# Editing a minibinder against a Thiothrix DUF4402 protein

The target is a DUF4402 domain-containing protein from Thiothrix, possibly a single domain of it.

Target sequence: MTTRIITVRTTMKTRLLIFSFIALSSSVVYADTDTATDTQTLSLTVPLVALIDVEDISPTFAFTAPTEAGQGFEDMEPPINNKPKIAISSNNSNAKLNAHIDTDLSTANIALQIEANGLCGATKTLSMTDKTLCTIGMTKTLGSEITIRAMPSSLGGMIPYGPHTANIIYTLTQN

Starting binder sequence: SYRLYREGGTLYIQVNENERFEVESAYLDDEFLVVSGYLIDKDGERTAQKAPVPKANIEVEPTAFLQ

Modelled complex:
């Protein structure tokens, strides 16, 4: 390295060599580089979001009548409207989707299950007590599918004649 | 009331004097025991069934805890 320094020598070449750079000896590069910094604080407010919409369809289940004496209900017709879509908007990491039924179906030996596989992979048997289907957290989904299933709630028992109805009540909680 | 017991390493639920349920899998879901398996009639005919059975309807016999 021929040092260049800098010297500068003007001998010419060197002068220039220098020293375009060096002419910069006036040159701020080695002049003090003081930094002045000032800070401005920004404050943002994000509202709490808890929105839920369940597709307005009515699930229908029908058991297939037995064909021989001594048989119970072992089969069902294909269910109708048993896969509603749920849309959720939540900005809380602890948000939970809960559900319950408003009618005690156990007296009719009927159980309802929700499979939330399109949303959180949980399966829960419903009762009149509110149940956590899943902790969904922060999410924006426009129609995750859930599956509602009906089945007997007893082994080998009969289901009473007549219509059986219940409402499923969904709740999105963020506490 | 159902009786839950183990026989030959397999869990059974005695449904009535003529039928028992061979438990293939089970899990607890709050107040329910959700069972999957086969209902076995007096002639040995097997029918697949799944049911969420209230735990209050199940009496556990000591043999259910054997392995």
């Amino acid at each position: 390295m021929t040092t260049r320094i800098i010297t500068v020598r003007t001998t010419m070449k060197t002068r220039l060599l220098i020293f375009s750079f060096i002419a910069l000896s006036s040159s701020v590069v080695y002049a003090d580089t003081d930094t002045a910094t000032d800070t401005q604080t920004l404050s943002l407010t994000v509202p709490l979001v808890a929105l839920i919409d369940v597709e307005d369809i009515s699930p229908t289940f029908a058991f297939t009548a037995p064909t021989e004496a001594g048989q119970g209900f072992e089969d069902m017709e294909p269910p109708i409207n048993n896969k509603p879509k749920i849309a959720i908007s939540s900005n809380n990491s602890n948000a939970k989707l809960n559900a319950h039924i408003d009618t005690d179906l156990s007296t009719a030996n009927i159980a309802l299950q929700i499979e939330a596989n399109g949303l959180c992979g949980a399966t829960k048997t419903l009762s009149m007590t509110d149940k956590t289907l899943c902790t969904i957290g922060m999410t924006k989904t426009l129609g995750s599918e859930i599956t509602i299933r009906a089945m007997p709630s007893s082994l080998g028992g009969m289901i009473p004649y007549g219509p059986h109805t219940a409402n499923i009540i969904y709740t999105l909680t963020q506490n | 009331s159902y009786r839950l017991y183990r026989e030959g390493g397999t869990l059974y639920i005695q449904v009535n004097e003529n039928e028992r349920f061979e438990v293939e899998s089970a899990y607890l879901d709050d107040e329910f025991l959700v069972v999957s398996g086969y209902l076995i009639d007096k002639d040995g005919e097997r029918t697949a069934q799944k049911a969420p059975v209230p735990k209050a309807n199940i009496e556990v016999e000591p043999t259910a805890f054997l392995q």

All structures and binding effects described here are computed predictions, not measurements.

## Thr47Leu

Is Thr47Leu predicted to favour binding or disfavour it? It disfavours it, and the starting design remains the baseline.

Thr47, on the binder's sixth strand, rests against the target's Glu74. With leucine there, the mutant has no reliably placed pose, so its contacts are unknown. A purely hydrophobic side chain is plausibly a poorer neighbour for a carboxylate than threonine, which has a hydroxyl.

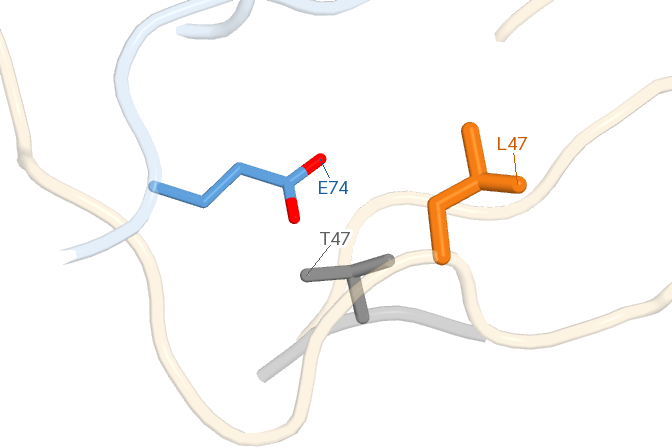
Thr47Leu is laid onto the earlier design's pose beside the target's Glu74, with the old side chain gray, the new one orange and target residues blue. In every panel, a dashed line is a polar contact in that particular model; a bond that most other predictions lack is treated as absent in the text.

## Asn18Asp/Glu31Asp/Thr47Arg/Glu61Asp

In what direction, if any, would Asn18Asp/Glu31Asp/Thr47Arg/Glu61Asp move predicted binding? Upward, and this mutant becomes the baseline.

Where threonine only leaned on the target's Glu74, Arg47 forms a salt bridge with it. In a binder loop, shortening Glu31 to aspartate keeps the salt bridge to the target's Lys131 but gives up a hydrogen bond to its Ser127. Loop positions 18 and 61 make no lasting contact before or after.

Elsewhere, the binder's Asp29 and Asp30 let go of the target's Lys124, and Asp29 pairs with Lys131 instead. The binder's Gln49 gains a hydrogen bond to the backbone of the target's Gly156. The new charge pair at position 47 is an appealing explanation, but the four edits arrive together and none can claim the gain.

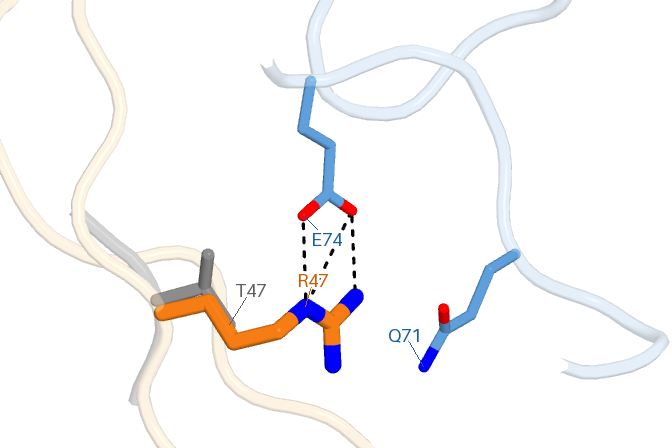
Thr47Arg is shown with the target's Gln71 and Glu74.

## Pro54Glu

How would modelled binding shift if the binder took on Pro54Glu? It would likely weaken, so the proline stays.

Pro54, on the sixth strand, grazes the target's Ser106 and Ser153, while glutamate grazes only Ser106. The binder's Asp29 now packs against the target's Lys124 and its Val35 against Leu155, but its Tyr2 stops packing against that leucine. Proline's ring restricts the backbone and may help hold this stretch in shape, whereas the flexible glutamate finds no charged partner.

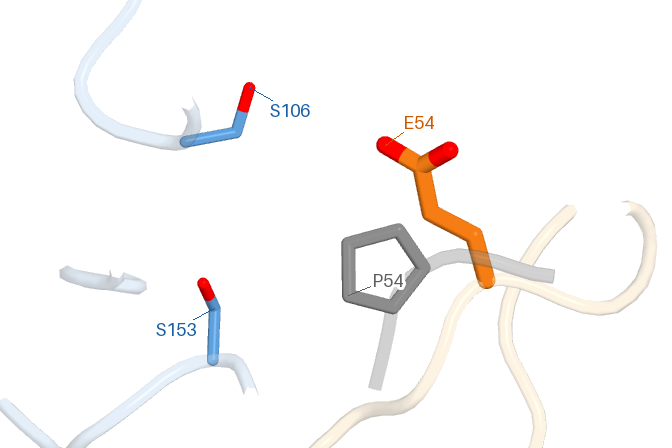
Pro54Glu is shown with the target's Ser106 and Ser153.

## Phe32Asn/Arg47Gln/Gln49Ile/Pro52Tyr

What is the expected effect of Phe32Asn/Arg47Gln/Gln49Ile/Pro52Tyr on binding? It is expected to diminish binding greatly, and the edits are dropped.

In the baseline, Phe32 on the fourth strand covers the target's Thr125. Along the sixth strand, Arg47 pairs with the target's Glu74, Gln49 lies against its Leu155 and hydrogen bonds to the backbone of Ser154 and Gly156, and Pro52 nestles among its Ala111, Gln113, Thr125 and Met151.

The mutant cannot be placed with confidence. Asparagine lacks the aromatic face, glutamine lacks the charge, isoleucine's side chain cannot hydrogen bond, and tyrosine may be too bulky for proline's niche. Any of these could contribute.

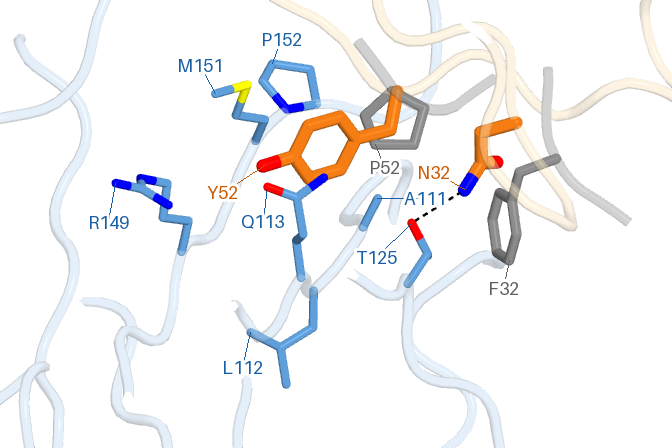
Pro52Tyr and Phe32Asn are shown with target residues including Ala111, Gln113, Thr125 and Met151.

## Ala56Lys

With Ala56Lys, is predicted binding tightened or loosened? Tightened, by the look of it, and Lys56 joins the baseline.

Neither residue at this loop position holds a contact with the target. The only addition is that the binder's Asp29 packs against the target's Lys124. Lysine suits an exposed loop, but the contacts do not really explain the gain.

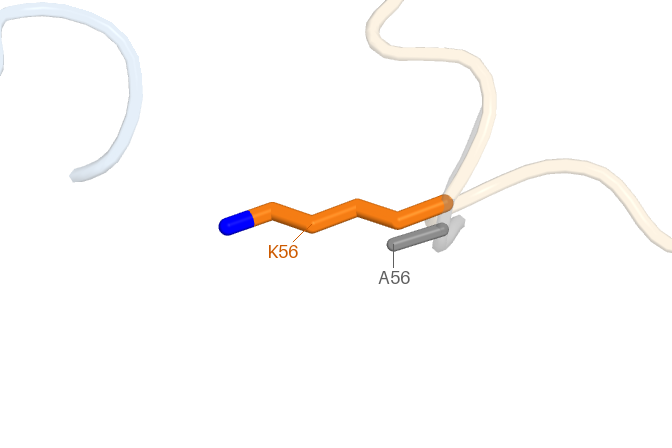
Ala56Lys is shown, with no target residue close enough to draw.

## Glu59Asp

Does Glu59Asp favour binding or disfavour it in the prediction? It favours it, and the edit is carried forward.

This loop residue keeps its negative charge, loses one methylene group and stays clear of the target. The binder's Pro54, however, now settles against the target's Ser153. The shorter side chain may subtly reshape the loop that follows the sixth strand, though that is only an inference.

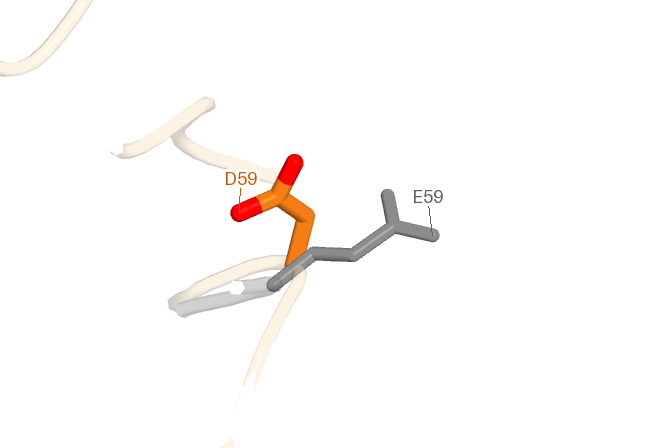
Glu59Asp is shown, with no target residue within drawing range.

## Val35Ile

Which way, if any, would Val35Ile move computed binding? Sharply downward, so the baseline keeps valine.

Val35, on the fourth strand, only brushes the target's Leu155, while isoleucine packs against it. That looks like a gain, so the contact alone does not explain the result. The binder's Tyr2, Ile13, Val15, Phe21 and Val53 also gather around this leucine, and one extra methyl group may crowd an already full pocket.

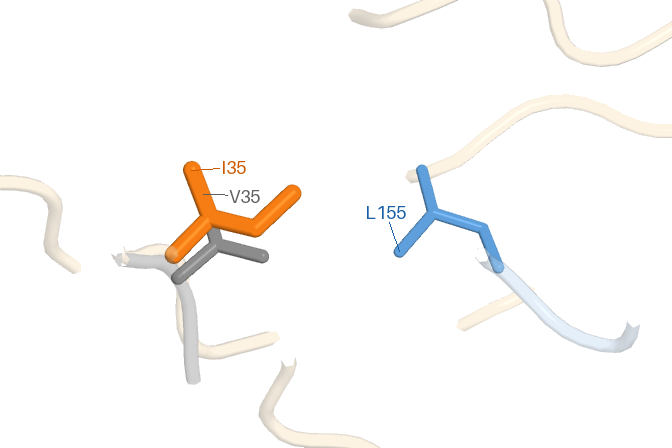
Val35Ile is shown with the target's Leu155.

## Asp31Glu/Phe32Lys/Lys50Ile

How would predicted binding shift if the binder took on Asp31Glu/Phe32Lys/Lys50Ile? It would likely weaken a great deal, and the baseline stands.

By now the binder's Asp31 has no lasting target contact. Phe32 lies on the target's Thr125, and Lys50, on the sixth strand, skims its Gln113, Met151 and Pro152. The mutant yields no trustworthy pose.

Glutamate at 31 merely restores the starting residue, which makes it a less likely cause. Lysine at 32 replaces a flat ring with a positive charge near the target's Lys131, and isoleucine at 50 removes a charge from the edge of the interface. Their effects cannot be separated.

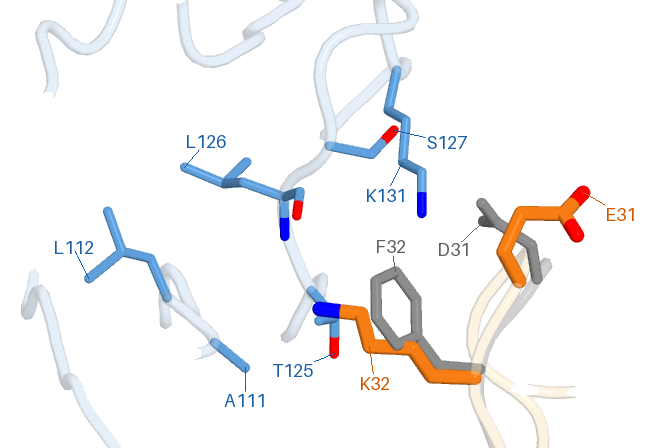
Phe32Lys and Asp31Glu are laid onto the earlier design's pose near target residues including Thr125, Ser127 and Lys131.

## Tyr2Phe/Tyr27Gln/Leu39Tyr

In short, what should Tyr2Phe/Tyr27Gln/Leu39Tyr do to binding? It is expected to diminish binding severely, and none of the edits is kept.

The binder's Tyr2, in a loop, packs against the target's Leu155 and hydrogen bonds to its backbone. Tyr27, on the third strand, lightly touches the target's Gln113 and Thr123. Leu39, on the fifth, just reaches its Glu74, Leu155 and Gly156.

No dependable pose emerges for the mutant. Phenylalanine lacks the hydroxyl that probably makes Tyr2's hydrogen bond, glutamine removes a ring from the third strand, and tyrosine adds bulk beside the target's Leu155. Which matters most is unresolved.

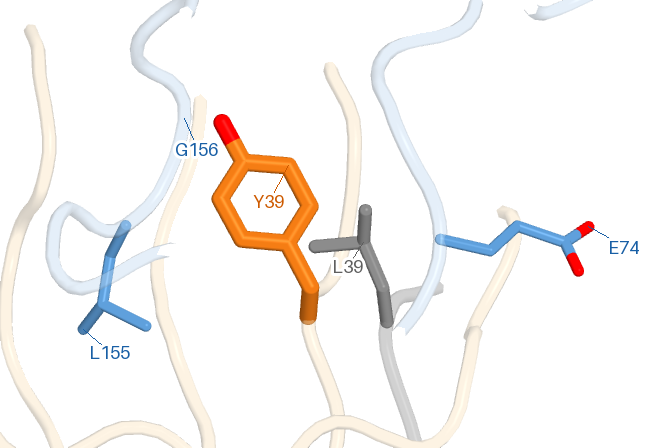
Leu39Tyr is shown with the target's Glu74, Leu155 and Gly156.

## Ile13Leu/Phe32Leu/Leu39Phe/Ala51Ser

With Ile13Leu/Phe32Leu/Leu39Phe/Ala51Ser, is modelled binding tightened or loosened? Loosened considerably, by the look of it, so the baseline is unchanged.

Leu13, on the second strand, still meets the target's Leu155, and Leu32 still meets its Thr125. Phe39 presses on the target's Leu155 and Gly156, which leucine only grazed. On the sixth strand, Ala51 skims the target's Pro152 to Leu155, while serine hydrogen bonds to the Pro152 backbone.

The binder's Tyr27 and Lys50 also gain hydrogen bonds to the target's Gln113, and Lys50 packs against Met151. Meanwhile, the binder's Asp29, Asp30 and Gln49 lose their packing against the target's Thr125, Lys131 and Glu74, respectively. As with Val35Ile, closer contact with Leu155 accompanies a poorer result, perhaps because reshaping the pocket unsettles the wider fit. No single edit can be blamed.

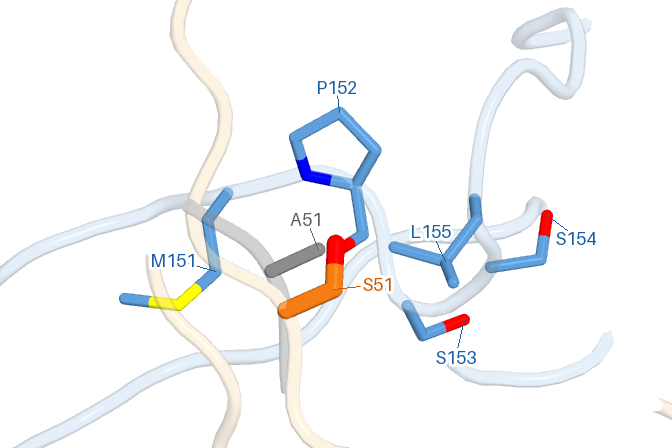
Ala51Ser is shown with the target's Met151, Pro152, Ser153, Ser154 and Leu155.

## Phe21Leu

Is Phe21Leu expected to favour binding or disfavour it? It strongly disfavours it, and phenylalanine is retained.

Phe21, on the binder's third strand, packs against the target's Leu155. With this edit alone, the complex no longer has a confident arrangement. Leucine is hydrophobic too, but it is smaller and lacks the flat ring, so it may leave a gap in the pocket wall or weaken the binder's own core.

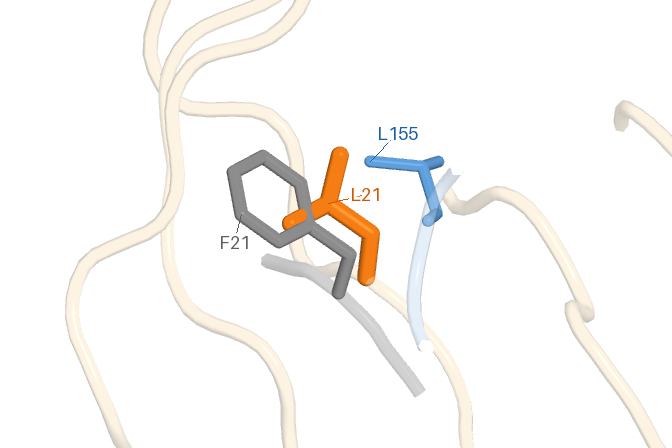
Phe21Leu is shown with the target's Leu155.

## Tyr2Asp/Asp30Thr/Leu39Tyr/Lys50Arg

In what direction, if any, would Tyr2Asp/Asp30Thr/Leu39Tyr/Lys50Arg move predicted binding? Far downward, and the mutant is set aside.

Its pose is too uncertain to read contacts from. Aspartate at 2 puts a charge where a ring lay against the target's Leu155. Threonine at loop position 30 cannot keep aspartate's salt bridge to the target's Lys131. Tyr39 again enlarges a residue bordering Leu155, while Arg50 preserves the charge of a lysine that only skimmed the target. Every mutant with an aromatic residue at 39 has fared much worse, though always alongside other edits.

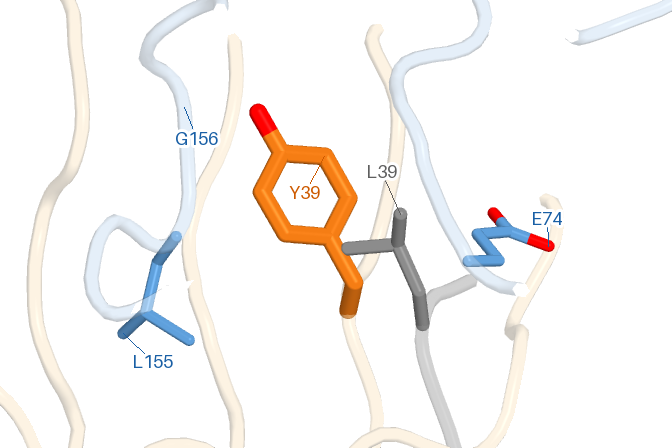
Leu39Tyr is shown in this mutant with the target's Glu74, Leu155 and Gly156.

## Glu17Asp/Ser36Ala/Ile58Phe

How would computed binding shift if the binder took on Glu17Asp/Ser36Ala/Ile58Phe? It would probably strengthen, and all three edits enter the baseline.

Positions 17 and 58 lie in loops and position 36 on the fourth strand, and none makes steady contact with the target before or after. The unchanged binder residue Leu39 now packs against the target's Leu155. The edits may adjust the binder's own packing and so bring that leucine closer, but their individual roles are unknown.

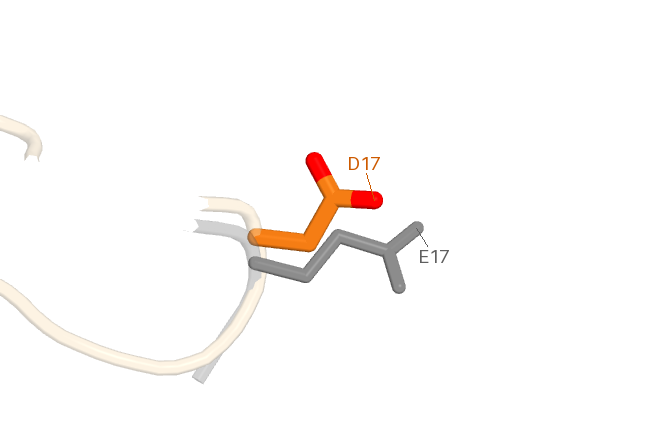
Glu17Asp is shown, with no target residue near enough to draw.

## Asp43Asn

What is the expected effect of Asp43Asn on binding? Essentially none, and the baseline keeps aspartate.

The edit removes a negative charge while preserving the side chain's size. Neither residue at this loop position engages the target, which probably explains the indifference.

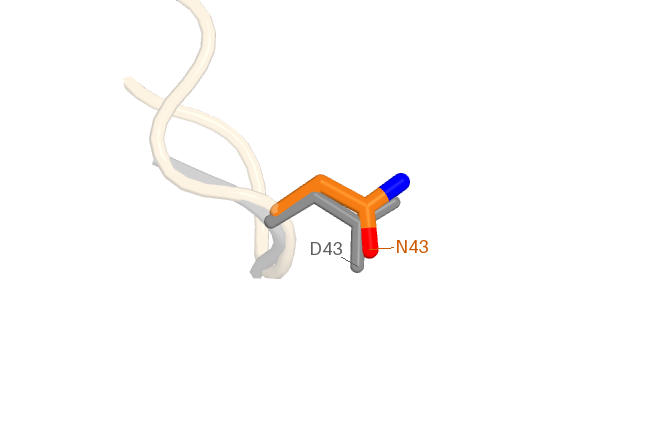
Asp43Asn is shown, with no target residue in drawing range.

## Thr63Ser

With Thr63Ser, is predicted binding tightened or loosened? Seemingly neither, so threonine stays.

Position 63 lies in the binder's helix and has no steady target contact with either residue. Serine keeps the hydroxyl and sheds a methyl group that the interface apparently does not use.

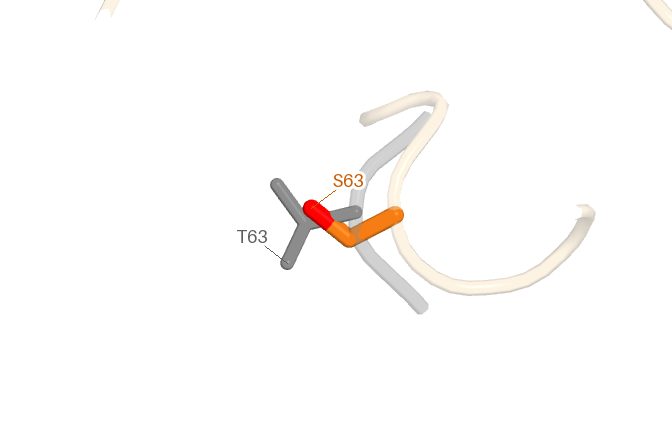
Thr63Ser is shown, with no target residue close enough to include.

## What this target wants from a binder

The best design is the baseline reached with Glu17Asp/Ser36Ala/Ile58Phe, which also carries Asn18Asp/Glu31Asp/Thr47Arg/Glu61Asp, Ala56Lys and Glu59Asp. Its interface is modelled with confidence, and its predicted binding is far better than the starting design's.

Final binder sequence: SYRLYREGGTLYIQVNDDERFEVESAYLDDDFLVVAGYLIDKDGERRAQKAPVPKKNFDVDPTAFLQ

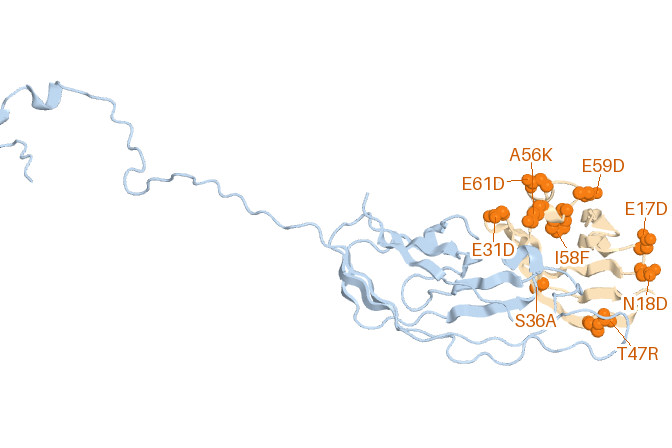
The whole final complex is shown with the target pale blue, the binder pale orange and the side chains that differ from the start as orange spheres.

Above all, the predictions favour a closely fitted hydrophobic pocket for the target's Leu155, built from the binder's Tyr2, Ile13, Val15, Phe21, Leu39 and Val53. Tyr2 and Gln49 add hydrogen bonds to the target's backbone there. Size appears to matter in both directions, since shrinking Phe21 and enlarging Val35 are each very costly on their own.

Beside the pocket, the favoured binder has compact residues: Ala51 and Pro54 against the target's Ser153, and Pro52 among its Ala111, Gln113, Thr125 and Met151. The ring of the binder's Phe32 covers the target's Thr125 and Ser127. Complementary charges complete the interface, with the binder's Arg47 facing the target's Glu74 and its Asp29 and Asp30 facing Lys131. Asp29 also hydrogen bonds to the target's Thr125.

The predictions argue against leucine at 47 and glutamate at 54. Less certainly, because these edits only appear in combinations, they argue against replacing Tyr2 or Phe32 and against aromatic residues at 39 or 52. Positions away from the interface are worth varying, since several gains come from them, but an added contact is no guarantee of better predicted binding.